The target was a DUF3297 family protein from Comamonadaceae.

Target sequence: MSESNATRPALPDHLSIDPRSPHHVAAVFEHDIGIRFNGKERSDVEEYCVSEGWIKVPAGKTVDRKGRPLLLKLKGQVEAFYR

Starting nanobody, numbered sequentially along the chain: QVQLQESGGGLVQAGGSLRLSCAASGNIFKFFNMGWYRQAPGKERELVASITRDGETNYADSVKGRFTISRDNAKNTVYLQMNSLKPEDTAVYYCAAVVGSRADPGGMDEEDVVYWGQGTQVTVSS

In silico complex, binder last:
Amino acid sequence: MSESNATRPALPDHLSIDPRSPHHVAAVFEHDIGIRFNGKERSDVEEYCVSEGWIKVPAGKTVDRKGRPLLLKLKGQVEAFYR
Amino acid sequence: QVQLQESGGGLVQAGGSLRLSCAASGNIFKFFNMGWYRQAPGKERELVASITRDGETNYADSVKGRFTISRDNAKNTVYLQMNSLKPEDTAVYYCAAVVGSRADPGGMDEEDVVYWGQGTQVTVSS
């Protein structure tokens, strides 16, 4: 039985789900991550920054001229946590 | 770190059916647009079907009406139901993922794929 190093990496101040982003930290995504925005948990956060106080989320059904969903940057209090 | 693992391939007679599955590791599957590509020997890999994280689907003309892509986010799995199989459907089928909502409604650009499965062989005999 390998006891993997059970310590989870500290959640970064700035994190993106996009593996091409310089803010992508693959190790954290091996764990279940929650994001609260202004005290309410959201499940659609694609990128956050705690110190700058924002999240990026899909704009619902709003799309650009090529039909791709737009991302909204929402300013507010951000808390990231492991479940 | 995310790994995609296909299953469900095999040998089937023309007119038959197969269901492919692709399971994703990790905890960000809900953010992926998923697709199935196939590559026959000596041919270029082609997109067969795609499904966005919101469940919108797109299909190659050659498979419309015969193939159905679906996903189960609770199981981190995408499926390809293949009906009315023809010998020309013979290929290695690959599961592919694009992160976020970047896939266009008309398809899934191969250059945007960030994770590939190892492939599963589908062989349709006449």

Every structure here was a computer model, and every binding outcome was a prediction drawn from such models rather than a measurement.

The first mutant carried S101K in the binder's CDR3, where the small serine lay against target P69. S101K was predicted to be unfavorable for binding. The mutant could not be placed reliably on the target. A long, positive lysine may have fitted poorly so near target R68. The starting design remained the parent sequence, the one on which mutations were made and against which they were judged.

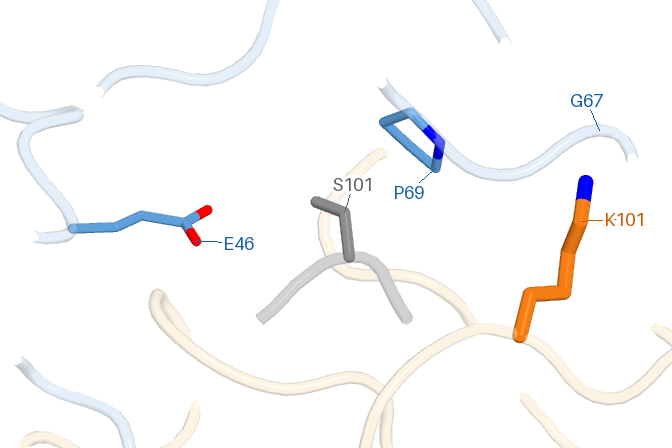
S101K is shown near target E46, G67 and P69, with the old side chain in gray, the new one in orange and target residues in blue. The close-ups each come from a single predicted structure, whose polar contacts are dashed; the text goes by what most predictions agree on, which may be fewer bonds.

I28F enlarged a CDR1 residue that rested on F29, in a target helix. The predicted verdict on I28F was essentially unchanged binding. The new ring also rested on F29, while binder S101 lost its contact with target P69. Either hydrophobic side chain apparently served here, and the parent sequence kept its isoleucine.

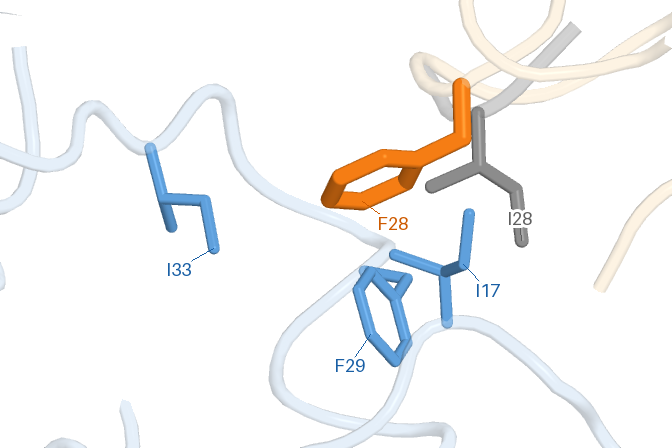
I28F is shown with target I17, F29 and I33.

In CDR2, R53H replaced an arginine that formed a salt bridge with target E46 and leaned on target P58. According to the prediction, the R53H mutant bound the target better than the parent sequence. H53 made no consistent contact, but CDR3 found new partners. Binder S101 left target P69 and hydrogen-bonded to E46, while binder R102 and D104 formed salt bridges with target D18 and R68, respectively. Removing the long arginine probably freed E46 and let CDR3 settle differently, so giving up one salt bridge may have paid off elsewhere. R53H was carried forward.

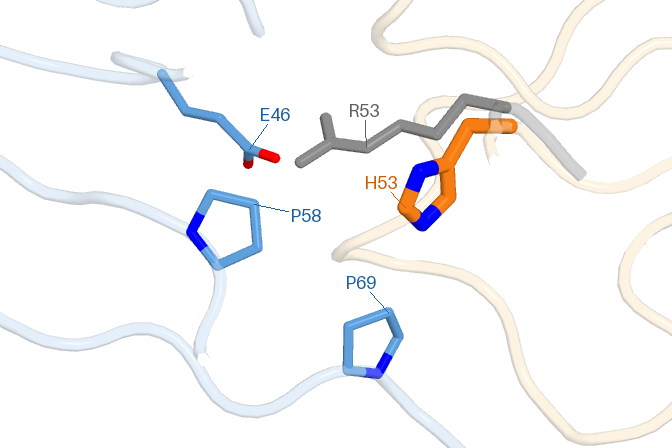
R53H is shown with target E46, P58 and P69.

F31L altered a CDR1 residue whose ring was nestled against target I17, D44, V45 and E46. The modeled comparison scored F31L as a loss. No dependable binding pose emerged. Leucine is hydrophobic too, but it is smaller and lacks a flat face, so it probably covered this patch less well. F31 was retained.

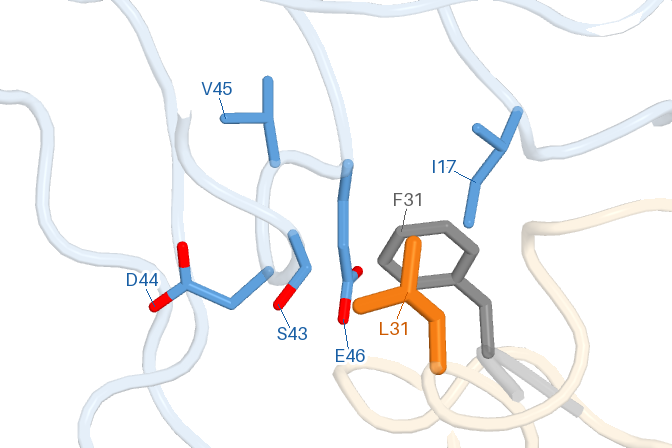
F31L is shown with target I17, S43, D44, V45 and E46.

The next mutant combined R102F and Y115E in CDR3. R102 had been paired with target D18, and Y115 had lain against target P19. Together the mutations were predicted to be strongly unfavorable for binding, and the model gave no trustworthy arrangement of the complex. One removed a positive charge beside an aspartate, and the other swapped a ring for a carboxylate beside a proline. Either could have been responsible, and neither was kept.

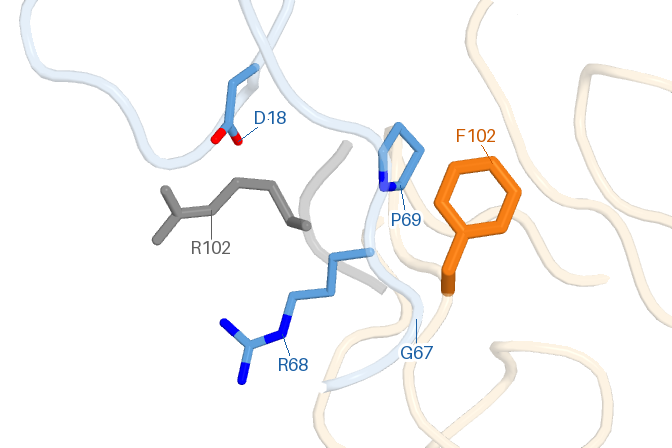
R102F is shown with target D18, G67, R68 and P69.

N27W put the largest side chain at a CDR1 position where asparagine touched target D32. The computed verdict on N27W was greatly reduced binding. The mutant's position on the target was uncertain, leaving no contacts to explain the result. Tryptophan may have been hard to accommodate in this loop, and it was not adopted.

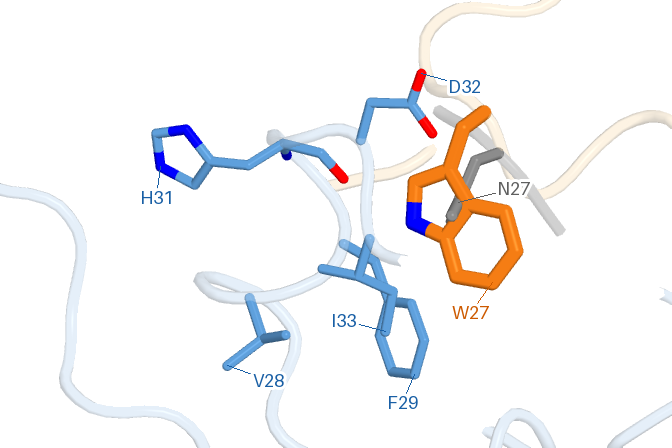
N27W is shown with target V28, F29, H31, D32 and I33.

V99P and A103S were introduced together in CDR3. V99 had sat against target I17 and D18, whereas A103 only grazed target R68. According to the prediction, this mutant bound far worse than the parent sequence, and it had no reliable pose. Proline restricts the backbone and removes an amide hydrogen, which could have distorted the base of the loop, although its effect could not be separated from that of the serine. Both mutations were dropped.

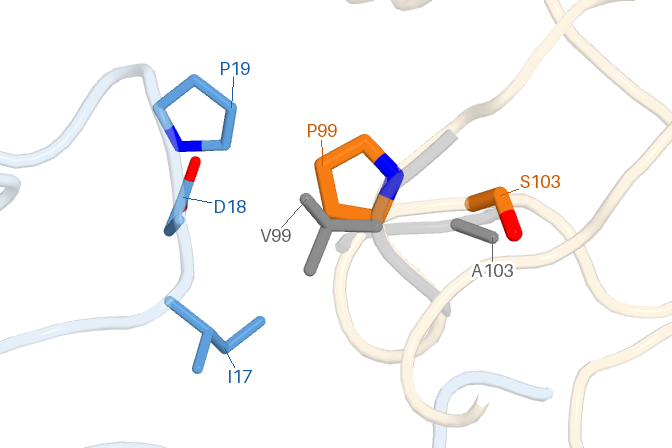
V99P and A103S are shown with target I17, D18 and P19.

D104V and D112S removed two negative charges from CDR3. D104 had formed a salt bridge with target R68, and D112 had made slight contact with target R20. The pair was scored as a predicted loss. V104 merely brushed target K66, G67 and R68, S112 stayed marginal at R20, and a backbone hydrogen bond between binder Q1 and target E30 disappeared. Taking both carboxylates away from these basic target loops plausibly weakened the charge complementarity. The parent sequence stood.

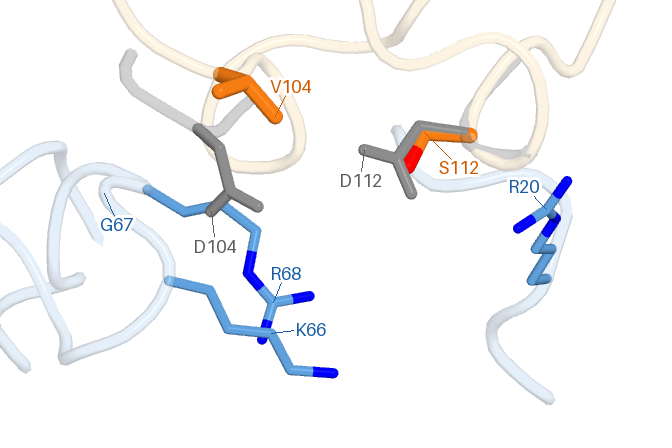
D104V and D112S are shown with target R20, K66, G67 and R68.

N27P returned to the CDR1 asparagine beside target D32. N27P was computed to be unfavorable for binding and was set aside. The model could not settle on a placement for the binder. Proline may have imposed an unsuitable backbone shape on CDR1, but there were no contacts against which to check that idea.

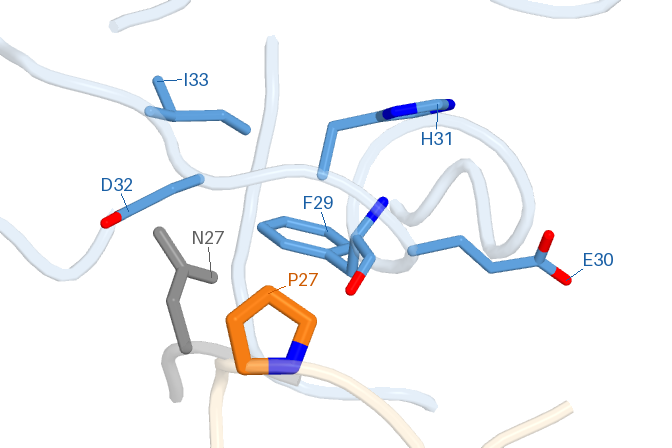
N27P is shown with target F29, E30, H31, D32 and I33.

R102S changed only the CDR3 arginine that was paired with target D18. The predicted verdict on R102S was sharply reduced binding, with no credible pose. Serine has neither the reach nor the charge of arginine. Taken with the earlier mutant containing R102F, this suggested that the position needed a long, positive side chain near D18. R102 stayed in place.

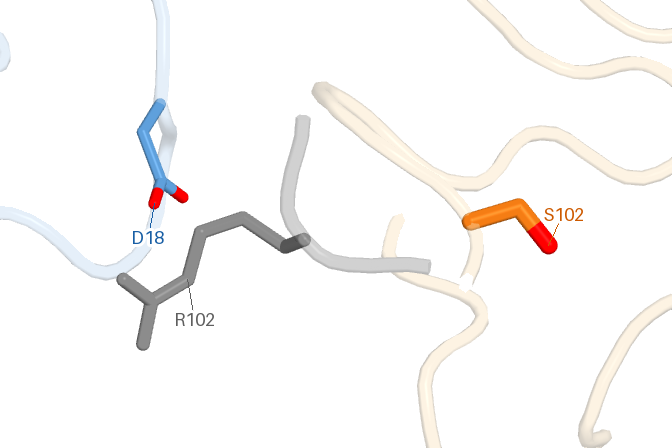
R102S is shown with target D18.

N27V placed a small, branched hydrophobic residue where the binder's asparagine met target D32. According to the prediction, the N27V mutant bound much worse than the parent sequence, so it was discarded. Its docking was again uncertain. Three quite different replacements had now fared poorly on this parent, so excess bulk could not explain them all.

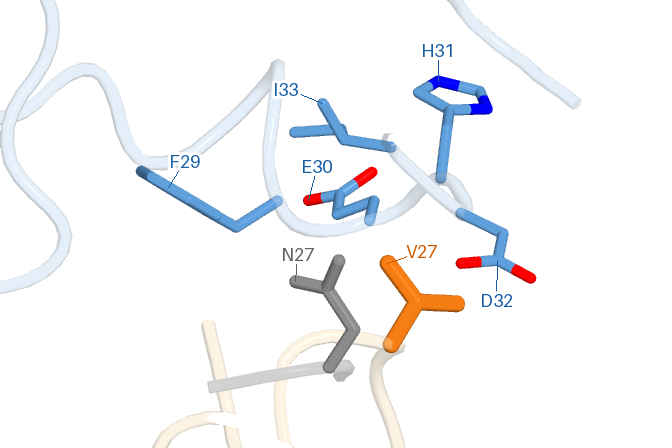
N27V is shown with target F29, E30, H31, D32 and I33.

R102K and D104P together altered the CDR3 residues that formed salt bridges with target D18 and R68, respectively. The modeled comparison scored the pair as a gain. K102 made a backbone hydrogen bond to R68, P104 lightly touched target G67 and R68, and binder D112 took over the salt bridge to R68. Lysine preserved a long, positive side chain, and proline may have stiffened the loop in a useful shape, though neither could be credited alone. Unlike the mutant with D104V and D112S, this one still had a carboxylate to offer R68. Both mutations entered the parent sequence.

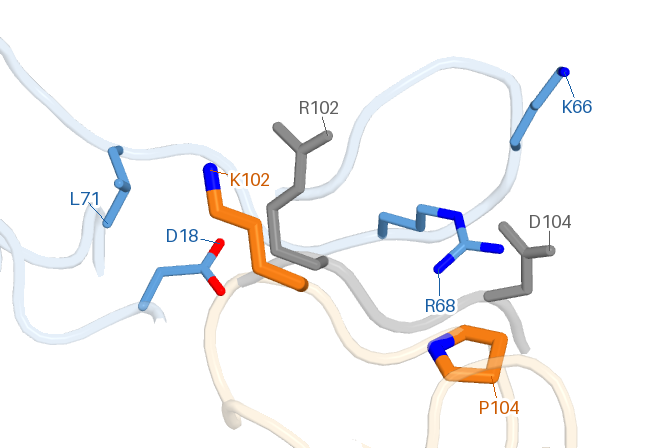
R102K and D104P are shown with target D18, K66, R68 and L71.

F31L was then made on the updated parent, in which the binder's phenylalanine still covered target I17, D44, V45 and E46. F31L was predicted to be highly unfavorable for binding. Leucine reached I17 and D44 but no longer V45 or E46, and binder K30 lost its hydrogen bond to the backbone of target S43. A new contact between binder F32 and target I17 evidently did not compensate. The full ring seemed necessary to span the patch, and it was kept.

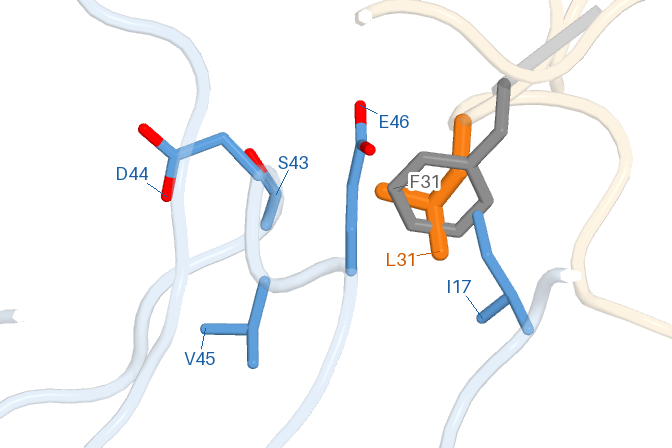
F31L is shown with target I17, S43, D44, V45 and E46.

V114R changed a CDR3 valine that was tucked against target P19 and R20. The computed verdict on V114R was severely reduced binding, and no well-defined complex was obtained. A compact nonpolar residue suits the proline ring and the aliphatic part of R20, whereas a second arginine probably brought crowding and charge repulsion. The valine remained.

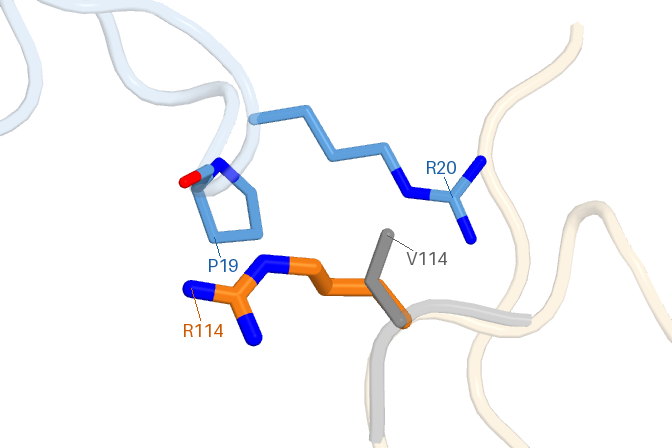
V114R is shown with target P19 and R20.

N27F replaced the CDR1 asparagine, which in this parent made a backbone-to-backbone hydrogen bond with target F29 and also hydrogen-bonded to the backbone of target F29, E30 and H31. According to the prediction, the N27F mutant bound better than the parent sequence. Yet F27 only skimmed F29, and binder I28 lost a contact with target I17, so the contacts did not explain the gain. Nor was there a simple preference for aromatic or hydrophobic residues, since tryptophan and valine had done badly, albeit on an earlier parent. N27F was carried forward.

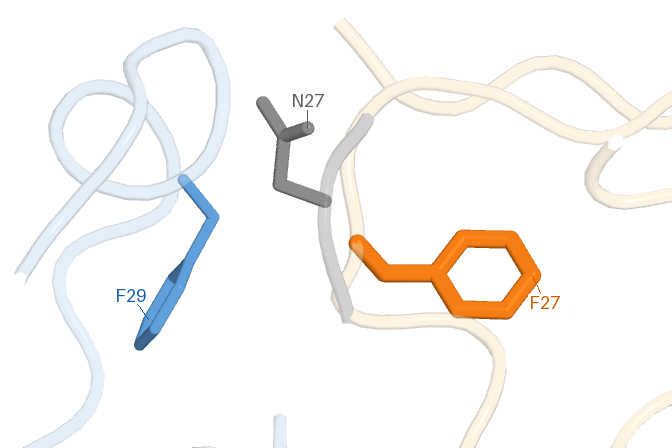
N27F is shown with target F29.

V99I added a single methylene group to the CDR3 residue lying against target D18. V99I was scored as a large predicted loss. Isoleucine still touched D18, and binder K102 even gained a salt bridge with it, so the contacts offered no clear cause. With the earlier mutant containing V99P, the result hinted that the base of the loop was sensitive to side-chain shape. V99 was retained.

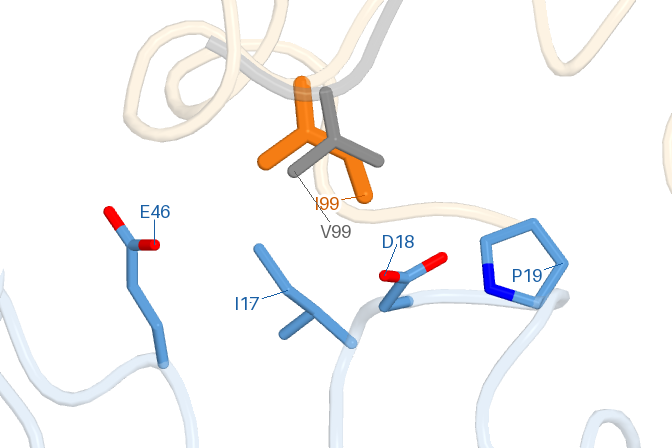
V99I is shown with target I17, D18, P19 and E46.

G26S was paired with F31L in CDR1. G26 had made only glancing contact with target F29, while F31 spanned target I17, D44, V45 and E46. The combination was predicted to be very unfavorable for binding. S26 hydrogen-bonded to the backbone of F29, binder F27 met target D32, and binder S101 gained a backbone hydrogen bond to E46. However, L31 again reached only I17 and D44, and binder K30 again lost its bond to target S43. F31L was the likely cause, given its two losses alone, while the effect of G26S remained unknown. Neither was adopted.

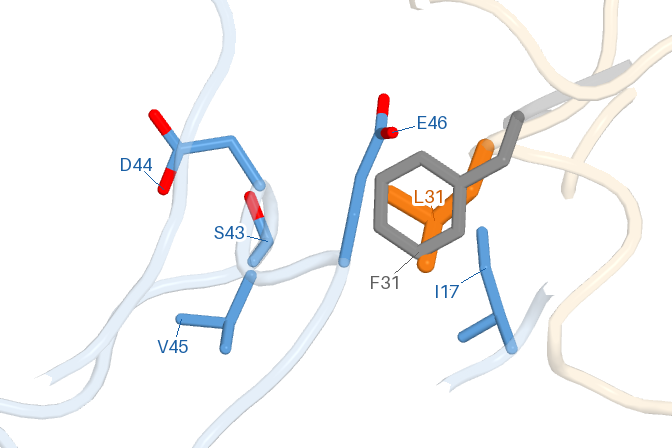
F31L is shown with target I17, S43, D44, V45 and E46.

The best design overall carried N27F, R53H, R102K and D104P. It had a confidently modeled interface and was predicted to bind far better than the starting nanobody.

Final sequence: QVQLQESGGGLVQAGGSLRLSCAASGFIFKFFNMGWYRQAPGKERELVASITHDGETNYADSVKGRFTISRDNAKNTVYLQMNSLKPEDTAVYYCAAVVGSKAPPGGMDEEDVVYWGQGTQVTVSS

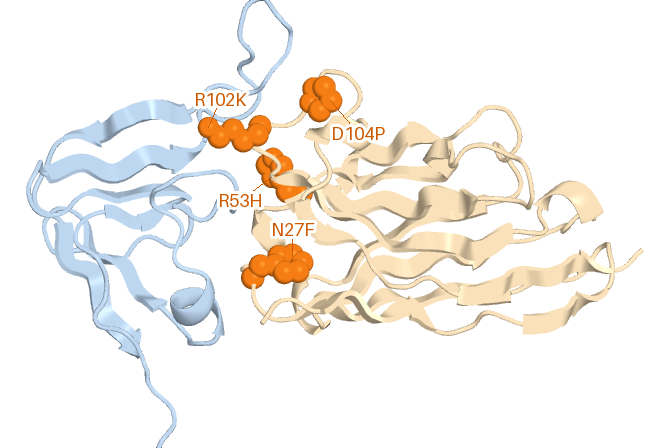
The final complex is shown with the target in pale blue, the binder in pale orange and the side chains that differ from the start as orange spheres.

Against this target, the predictions favored a CDR1 with phenylalanine at binder position 31, covering target I17 and D44 through E46. Beside it, binder K30 bonded to the backbone of target S43, and a hydrophobic residue at 28 rested on target F29. Phenylalanine was favored at 27 for unclear reasons. In CDR2, histidine at 53 was preferred to arginine, apparently because it left target E46 available to binder S101.

In CDR3, the models favored valine at 99 and a long, basic residue at 102, both near target D18. They also favored an acidic partner for target R68, supplied by D112 once 104 was proline. Binder V114 and Y115 provided nonpolar surface for target P19, while E111 and V113 held target R20 through backbone hydrogen bonds.

The predictions argued against shrinking binder F31 to leucine, replacing V99 even with isoleucine, putting a long positive side chain at 101 or 114, removing the charge at 102, or removing both aspartates at 104 and 112. Tryptophan, proline and valine at 27 were also disfavored on the parent where they were tried.